# Fitting a nanobody to a CdiI immunity protein

How does a binder cover greasy side chains that lie among carboxylates and backbone polar groups, without stranding those groups away from water? That is the problem posed by this largely helical site on a CdiI immunity protein domain-containing protein from Oceanospirillum. All structures and binding effects here are computed, not measured.

Target: MMYADLIDEVDFKELLISFGAPVSASNNLKECQQLVSDWLKTSPDMRKSVADGFNALEDSGNTLLPEIHDFIRDVLAESH

Starting nanobody: QVQLVESGGGLVQAGGSLRLSCAASGRTDDIFIMGWFRQAPGKERDIVAAIVASDDSIYYADSVKGRFTISRDNAKNTVYLQMNSLKPEDTAVYYCNAVILSSGSGPNLVSWGQGTQVTVSS

This is the structural model for those sequences.
């Protein structure tokens, strides 16, 4: 697998923004994780959509950075 | 790939209404979410509304709830933003986007339109 299929931090942040998460390009992943977790506590209508999107990303065949896998795992665990 | 074209922007007085359209073409069957975003001068791009393709679940930013309505056509290739009770604070370039998360999509997960200007004068 070549790095041309890699989802990096910039790509992932753009996806989070597109889901409606209150994050920006200037936030690091640790800040993004806290912002997303807090947002999902107050936006229950978006919980399913975000979970479905994260699962679809994991199933897409793209290579994700390990910290992105960790982000997804931790956020999904918190939303239950 | 998905191409997005916004239209419907313009100049309107406070209290007025506008309807934005976003026409999607290309691989539209693979769209996961479509949304509207806006960017005012000197600010970051903020979500306005989003609609999930599979079940029409809808999200609105608090600042537009009750004033703006997102919808889509029966073919699900065009998304609309009805903007009522417009305020000067709504002045921005409005962008449509689409997220694709199908297998084999590669790193181009998000497509953006070129934007349409909305200006609300007092």
């Amino acid at each position: 697998m070549m790095y041309a299929d890699l989802i990096d931090e910039v790509d992932f942040k753009e996806l989070l923004i597109s889901f409606g998460a209150p994050v920006s390009a200037s936030n690091n992943l640790k800040e993004c994780q806290q912002l997303v977790s807090d947002w999902l506590k107050t936006s229950p209508d978006m919980r399913k959509s975000v979970a479905d999107g994260f699962n679809a990303l994991e199933d897409s065949g793209n290579t994700l950075l390990p910290e992105i896998h960790d982000f997804i795992r931790d956020v999904l665990a918190e939303s239950h | 790939q998905v191409q997005l074209v916004e239209s419907g922007g313009g100049l309107v007085q406070a209290g007025g209404s506008l309807r934005l359209s976003c026409a999607a073409s290309g691989r539209t069957d693979d769209i996961f979410i479509m949304g509207w975003f806006r960017q005012a001068p000197g600010k970051e791009r903020d979500i306005v509304a989003a609609i999930v393709a599979s079940d029409d679940s809808i999200y609105y930013a608090d600042s537009v709830k009750g004033r703006f309505t997102i919808s889509r056509d029966n073919a699900k290739n065009t998304v609309y933003l009805q903007m009522n009770s417009l305020k000067p604070e709504d002045t921005a370039v409005y962008y449509c986007n689409a997220v694709i998360l199908s297998s084999g999509s590669g790193p181009n997960l998000v497509s953006w339109g070129q934007g349409t200007q909305v200006t609300v004068s007092s």

Numbering runs sequentially along each chain, without an antibody scheme. Every mutation is in the binder, and each mutant is built from and compared with the current lead, initially the starting nanobody.

## CDR1 and its partner loops

Phe32 in CDR1 rests on target Phe19, Asp52 and Gly53. Tyr59 in CDR2 meets target Trp39 and Met46, and Asn97 in CDR3 hydrogen-bonds to target Ser18. Does Phe32Met + Tyr59Val + Asn97Tyr loosen the binder's hold?

Prediction: Yes, the hold is reduced. Tyr97 bonds to the backbone of target Ser18, but Met32 loses target Phe19 and Val59 loses target Trp39. Giving up aromatic surface may be the cost.

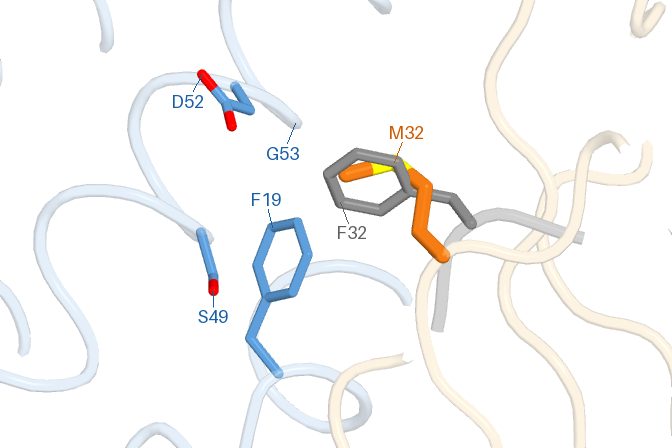
Phe32Met beside target Phe19, Asp52 and Gly53, with the old side chain gray, the new one orange and target residues blue. The close-ups each come from a single predicted structure, whose polar contacts are dashed; the text goes by what most predictions agree on, which may be fewer bonds.

In CDR3, Ser103 only grazes target Ser60, and Pro107 brushes target Ala4, Leu6, Ile7 and Asp11. Is there a binding penalty from Phe32Asn + Ser103Arg + Pro107Ser?

Prediction: Yes, a penalty. Arg103 reaches target Met2, Ser60 and Gly61, but Asn32 finds no stable partner, and binder Asp55 sits near the like-charged target Asp52. Gains at the rim apparently cannot offset this.

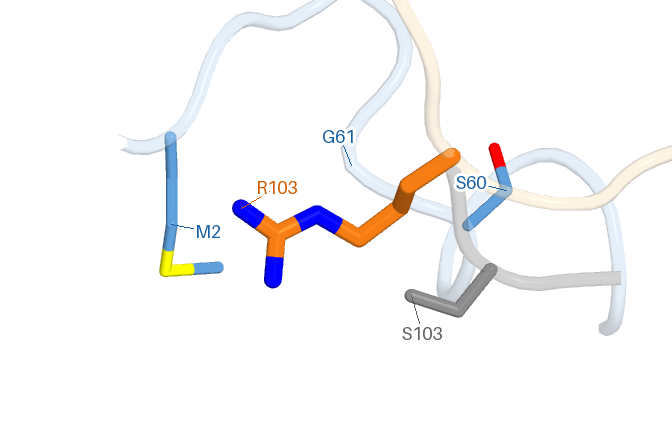
Ser103Arg with target Met2, Ser60 and Gly61.

Also in CDR3, Val99 lies against target Leu15, while Ser105 skims target Asn62. Does Phe32Pro + Val99Ile + Ser105Asp make a weaker binder?

Prediction: Yes, far weaker, with no reliable binding pose. Proline removes the ring and constrains CDR1, and aspartate adds charge near an acidic target. Either could contribute.

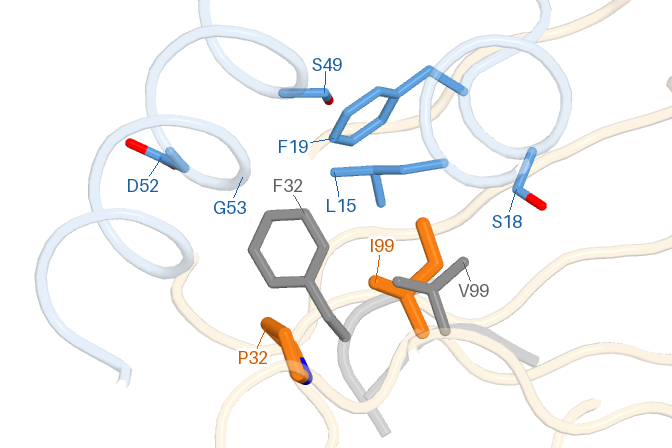
Val99Ile and Phe32Pro with target Leu15, Phe19 and Gly53.

Val52 in CDR2 lightly touches target Ser49, as Ser102 in CDR3 does target Ser60. Would Phe32Leu + Val52Leu + Ser102Asp outcompete the current lead?

Prediction: No, plausibly it would lose. Leu32 shifts to target Ala56, Leu52 adds little, and binder Leu101 leaves target Leu15 and Gly53. A backbone hydrogen bond between Asp102 and target Asn62 seems too little compensation.

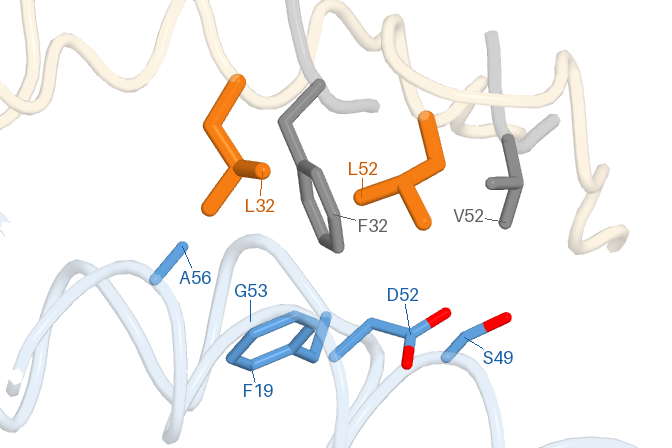
Phe32Leu and Val52Leu with target Phe19, Ser49, Asp52 and Ala56.

## CDR3 along target Ile7 to Phe19

Val110 in CDR3 sits against target Glu14 and Ser18. Does Val110Gln make the binder stick better?

Prediction: No, it makes binding much worse. Gln110 hydrogen-bonds to target Ser18, yet binder Trp112 loses its bond to target Glu14 and binder Leu101 leaves target Leu15. The longer, polar side chain probably unsettles its neighbours: a new hydrogen bond need not be a net gain.

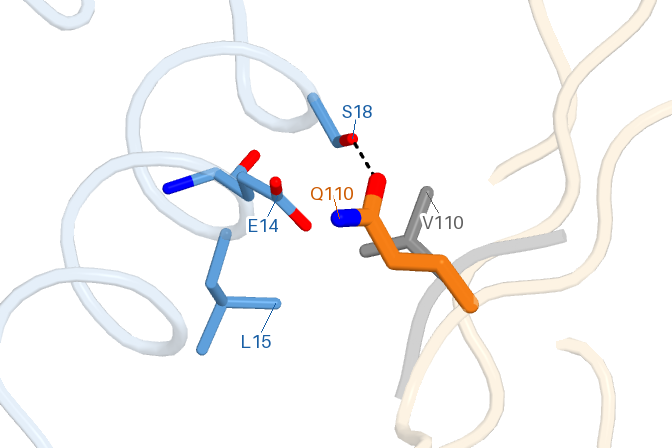
Val110Gln with target Glu14, Leu15 and Ser18.

Ser57 in CDR2 has no lasting contact, Ser105 skims target Asn62, and Leu109 in CDR3 covers target Ile7. Does Ser57Arg + Ser105Lys + Leu109Glu improve binding, or is it a liability?

Prediction: It is a severe liability, leaving no trustworthy pose. A carboxylate is a poor partner for target Ile7, though the added positive charges may share the blame.

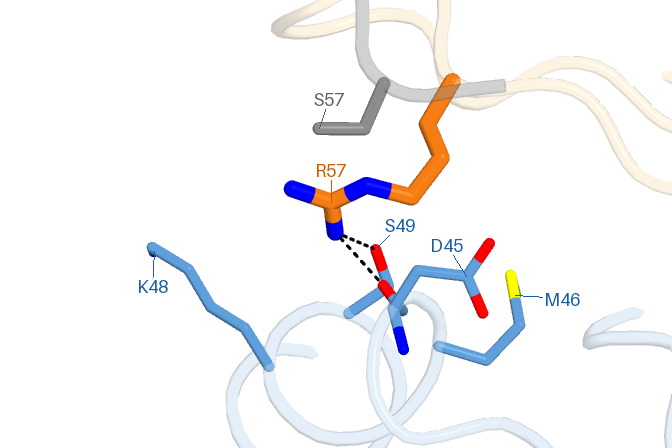
Ser57Arg with target Asp45, Met46, Lys48 and Ser49.

Phe32, Val99 and Leu109 cover target Phe19, Leu15 and Ile7, respectively. Does Phe32His + Val99Ile + Leu109Ser reduce the binder's grip?

Prediction: Yes, greatly, and the complex cannot be placed with confidence. Histidine keeps a ring but is more polar, and serine is short, so both may leave greasy surface poorly covered.

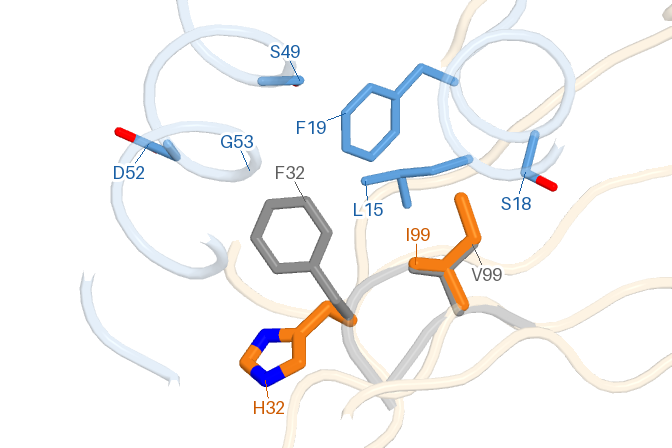
Phe32His and Val99Ile, laid onto the current lead's pose, with target Leu15, Phe19 and Gly53.

Ile33 in CDR1 touches target Phe19, Val99 meets target Leu15, and Pro107 skirts the target's N-terminal segment. Any binding penalty from Ile33Trp + Val99Leu + Pro107Leu?

Prediction: Yes, there is one. Trp33 adds target Ser18 and Leu99 adds target Phe19, but binder Phe32 and Leu101 lose target Phe19 and Leu15, respectively. The extra bulk seems to displace existing packing.

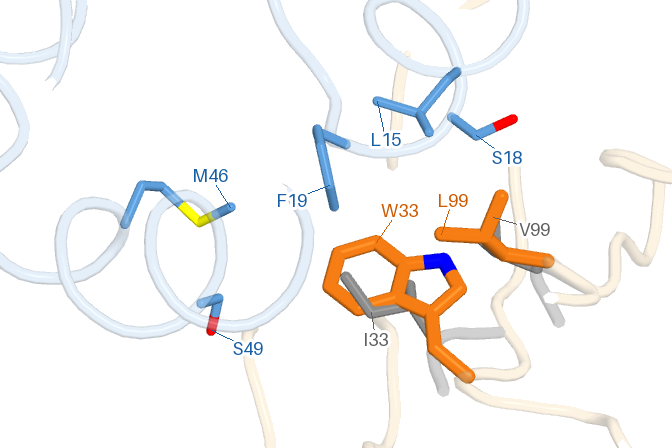
Ile33Trp and Val99Leu with target Leu15, Ser18 and Phe19.

Leu101 in CDR3 bridges target Leu15, Gly53 and Ala56, with Val99 on target Leu15 and Leu109 on target Ile7. Is Val99Ile + Leu101Phe + Leu109Val a weaker binder?

Prediction: Yes, weaker. Ile99 extends to target Ser18 and Phe19, and Phe101 to target Leu57, but Val109 scarcely reaches target Ile7. That shortfall may outweigh the gains.

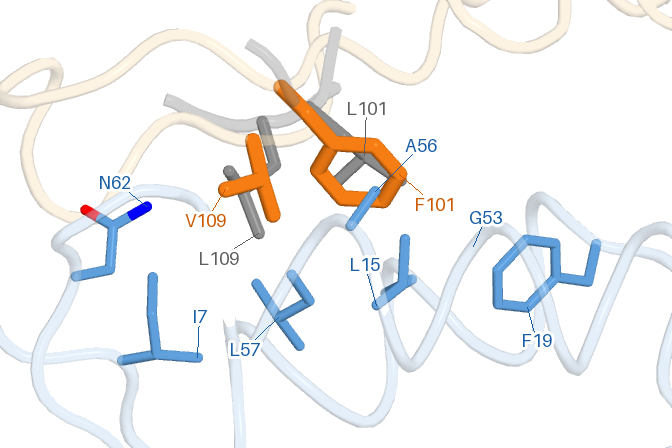
Leu101Phe and Leu109Val with target Ile7, Leu15, Ala56 and Leu57.

## The helix face at target Gly53 and Ala56

The current lead is still the starting design, with Phe32 across target Phe19, Asp52 and Gly53. Would Phe32Leu alone outcompete it?

Prediction: No, it would probably lose. Leu32 merely grazes target Gly53, and binder Leu101 slips off target Leu15. Glycine leaves a flat patch on a helix, which a ring probably covers better than a branched chain does.

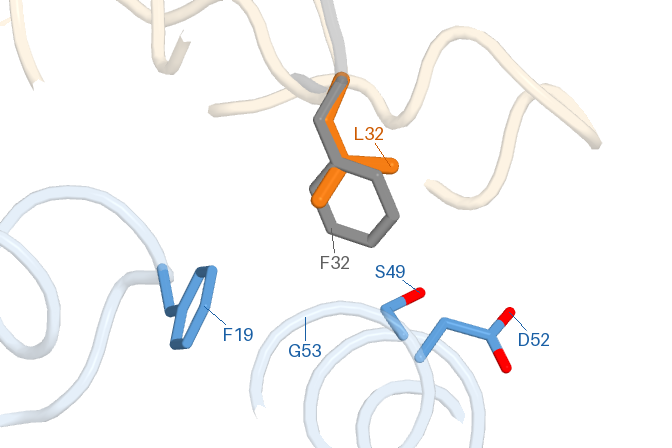
Phe32Leu with target Phe19, Asp52 and Gly53.

Leu101 spans target Leu15, Gly53 and Ala56, Leu109 covers target Ile7, and Val110 meets target Glu14 and Ser18. Does Leu101Val + Leu109Arg + Val110Arg help the binder stick?

Prediction: No, binding is far worse, and no dependable pose emerges. Arginine might seem suited to an acidic target, but here it replaces nonpolar packing, while valine shortens the reach of position 101.

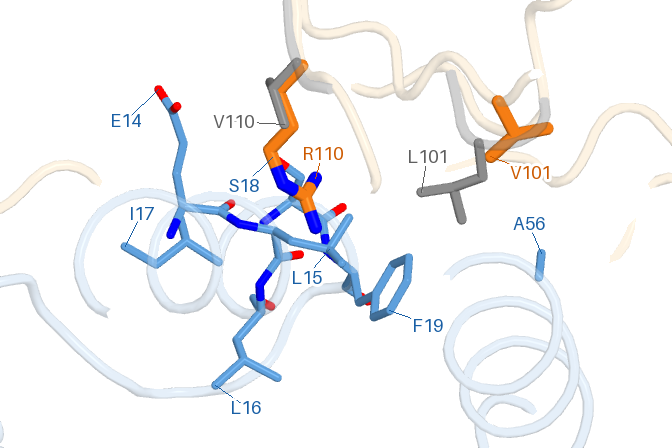
Val110Arg and Leu101Val, laid onto the current lead's pose, with target Glu14, Leu15, Ser18 and Ala56.

Leu101Ile keeps the size of the side chain on target Leu15, Gly53 and Ala56 but moves its branch. Is it an improvement or a liability?

Prediction: It improves binding and becomes the current lead. Ile101 trades target Leu15 for Leu57, and binder Ser102, Gly104 and Ser105 gain backbone hydrogen bonds with target Asn62. Although Val110 loses target Ser18, the new shape may seat this loop better.

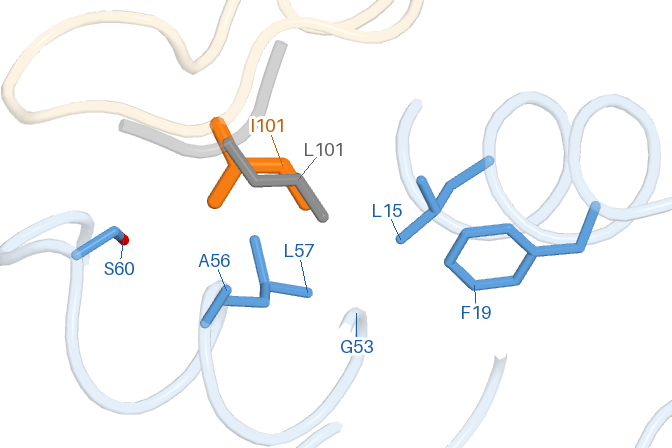
Leu101Ile with target Leu15, Gly53, Ala56 and Leu57.

Ile33 touches target Phe19, Ile101 lies on target Gly53, Ala56 and Leu57, and Ser103 now pairs backbones with target Ser60. Does Ile33Gln + Ile101Leu + Ser103Ala reduce the hold?

Prediction: No, the hold becomes firmer, and this mutant is the current lead. Gln33 bonds to the backbone of target Ser18, Leu101 regains target Leu15, and Ala103 keeps the backbone pairing while touching target Gly61. Binder Asp55 also forms a salt bridge with target Lys48. Since leucine was the less favored choice on its own, the benefit probably comes from position 33, 103 or both.

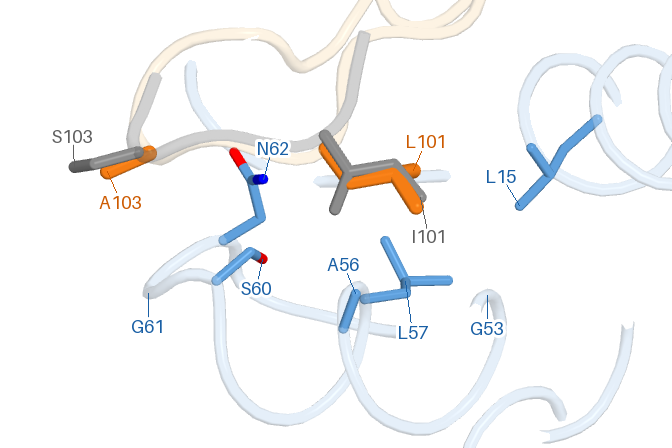
Ile101Leu and Ser103Ala with target Leu15, Ala56, Ser60 and Gly61.

Gln33 bonds to target Ser18, Leu101 is back on target Leu15, Gly53 and Ala56, and Gly106 in CDR3 brushes target Ala4 through Ile7, Asp11 and Asn62. Does Gln33Leu + Leu101Gln + Gly106Lys carry a penalty?

Prediction: Yes, a heavy one, with no credible pose. Leu33 cannot make the side-chain hydrogen bond, Gln101 brings an amide to a nonpolar patch, and Lys106 may crowd the loop. Their effects cannot be separated.

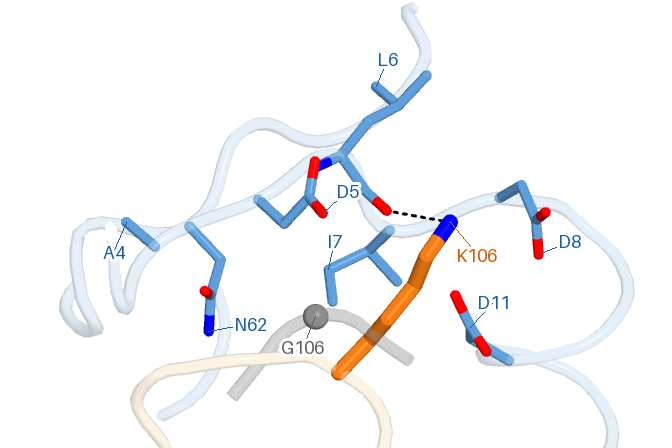
Gly106Lys with target Asp5, Ile7, Asp11 and Asn62.

Tyr59 rests on target Met46, Leu101 keeps the same patch, and Ser102 has a backbone hydrogen bond with target Asn62. Does Tyr59Phe + Leu101Ser + Ser102Asn weaken binding?

Prediction: Yes, greatly. Phe59 keeps target Met46, but Ser101 hardly reaches target Ala56 and Asn102 loses the bond. Uncovering the nonpolar patch is a likely cause.

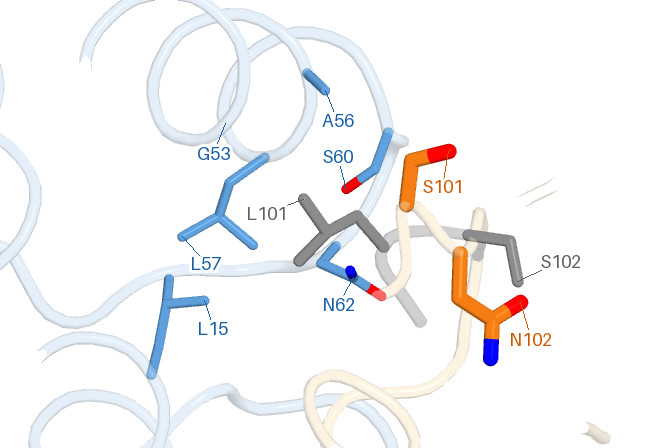
Leu101Ser and Ser102Asn with target Leu15, Gly53, Ala56 and Asn62.

## Around target Ser18 and Phe19

Gln33 bonds to the backbone of target Ser18, Val99 touches target Leu15, and Leu101 spans target Leu15, Gly53 and Ala56. Would Gln33Arg + Val99Ile + Leu101Ile outcompete the current lead?

Prediction: Yes, plausibly it would, so it takes over. Arg33 bonds to the backbones of target Ser18 and Phe19 while lying against the latter. Ile99 covers target Leu15, Ser18 and Phe19, and Ile101 keeps target Gly53 and Ala56. Together these seem to outweigh losing the Asp55 salt bridge and Ala103 backbone pairing.

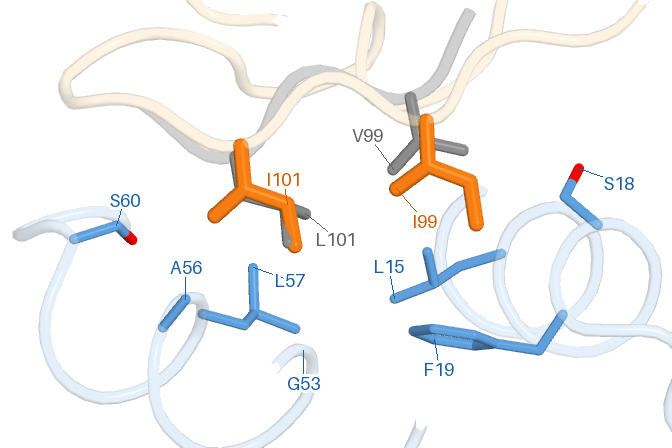
Leu101Ile and Val99Ile with target Leu15, Ser18, Phe19, Gly53 and Ala56.

Ile99 now covers target Leu15, Ser18 and Phe19, while Ser102 and Gly106 make backbone hydrogen bonds with target Asn62. Does Ile99Trp + Ser102Asn + Gly106Ala make the binder stick better?

Prediction: No, much worse. Trp99 adds target Gly53 and a bond to target Ser18, but binder Ile101 loses target Gly53 and Arg33 loses its bond to target Phe19. Asn102 keeps its bond, whereas Ala106 shifts to target Asp5 and Ile7. The indole may be crowding its neighbours.

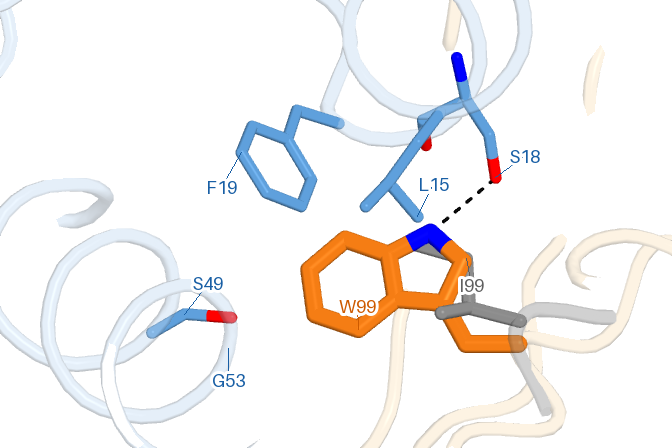
Ile99Trp with target Leu15, Ser18, Phe19 and Gly53.

With Arg33 beside it, Phe32 still covers target Phe19, Asp52 and Gly53. Is Phe32Leu an improvement here, or a liability?

Prediction: It is a liability. Leu32 only brushes target Ala56, and binder Ser102 loses its bond with target Asn62. Binder Ile101 and Val110 pick up target Leu15, which apparently cannot replace the ring.

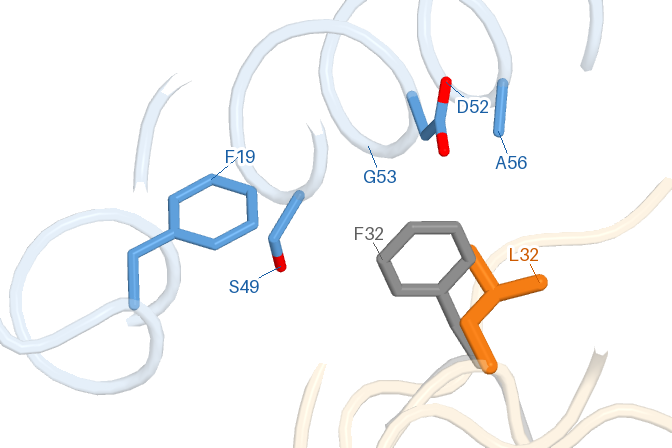
Phe32Leu with target Phe19, Asp52, Gly53 and Ala56.

Tyr59 lies on target Asp45 and Met46, Asn97 bonds to target Ser18, and Ile99 covers target Leu15, Ser18 and Phe19. Does Tyr59Trp + Asn97Thr + Ile99Val loosen the hold?

Prediction: Yes, sharply. Trp59 keeps the same partners, but Thr97 loses touch with the target and Val99 makes only glancing contact. Shortening both side chains probably leaves target Ser18 poorly held.

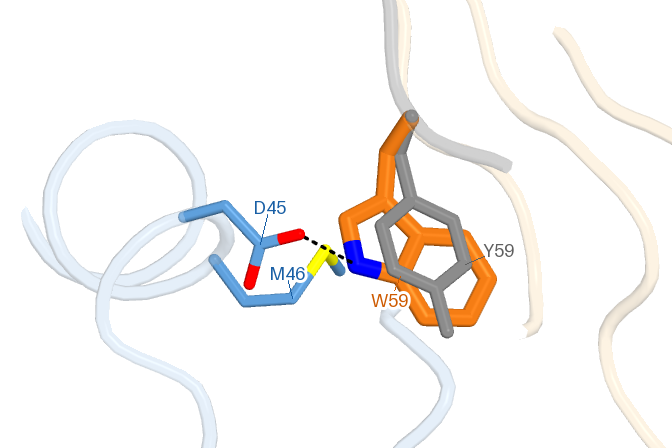
Tyr59Trp with target Asp45 and Met46.

## What this target wants

The best design carries Ile33Arg + Val99Ile + Leu101Ile + Ser103Ala relative to the start. It is predicted to bind far better, with a confidently modelled interface.

Final nanobody: QVQLVESGGGLVQAGGSLRLSCAASGRTDDIFRMGWFRQAPGKERDIVAAIVASDDSIYYADSVKGRFTISRDNAKNTVYLQMNSLKPEDTAVYYCNAIIISAGSGPNLVSWGQGTQVTVSS

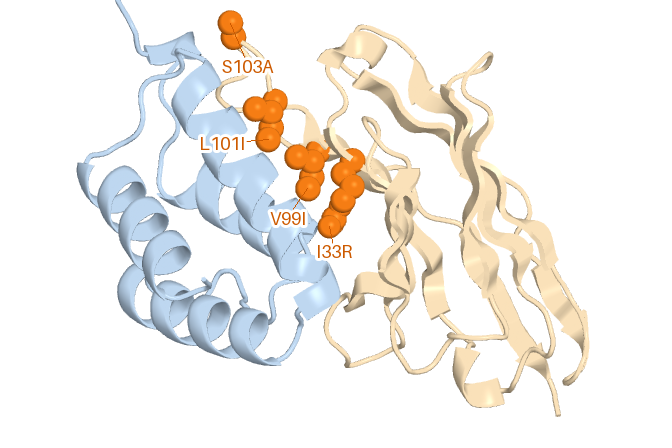
The final complex, with the target pale blue, the binder pale orange and side chains that differ from the start as orange spheres.

The predictions favor a nonpolar centre edged by hydrogen bonds. In the binder, that means Phe32 across target Phe19 and Gly53, a mid-sized aliphatic residue at 101 on target Gly53 and Ala56, Leu109 on target Ile7, and compact Val110 by target Glu14 and Ser18. Ile99 suits target Leu15 and Phe19 in this setting, although it also appears in losing mutants and is never tested alone.

Around that centre, the favored design has a long hydrogen-bond donor at 33 for the backbone of target Ser18 and Phe19, Asn97 for target Ser18, and small residues from 102 to 106 that bring the loop close to target Asn62. Tyr59 covers target Met46. The untested framework residues Phe37 and Ile47 meet target Gly20, and Trp112 bonds to target Glu14.

The predictions most directly discourage leucine at 32 and glutamine at 110. Combined mutants also argue against polar residues at 101 or 109, tryptophan at 33 or 99, and any added contact that dislodges a neighbour.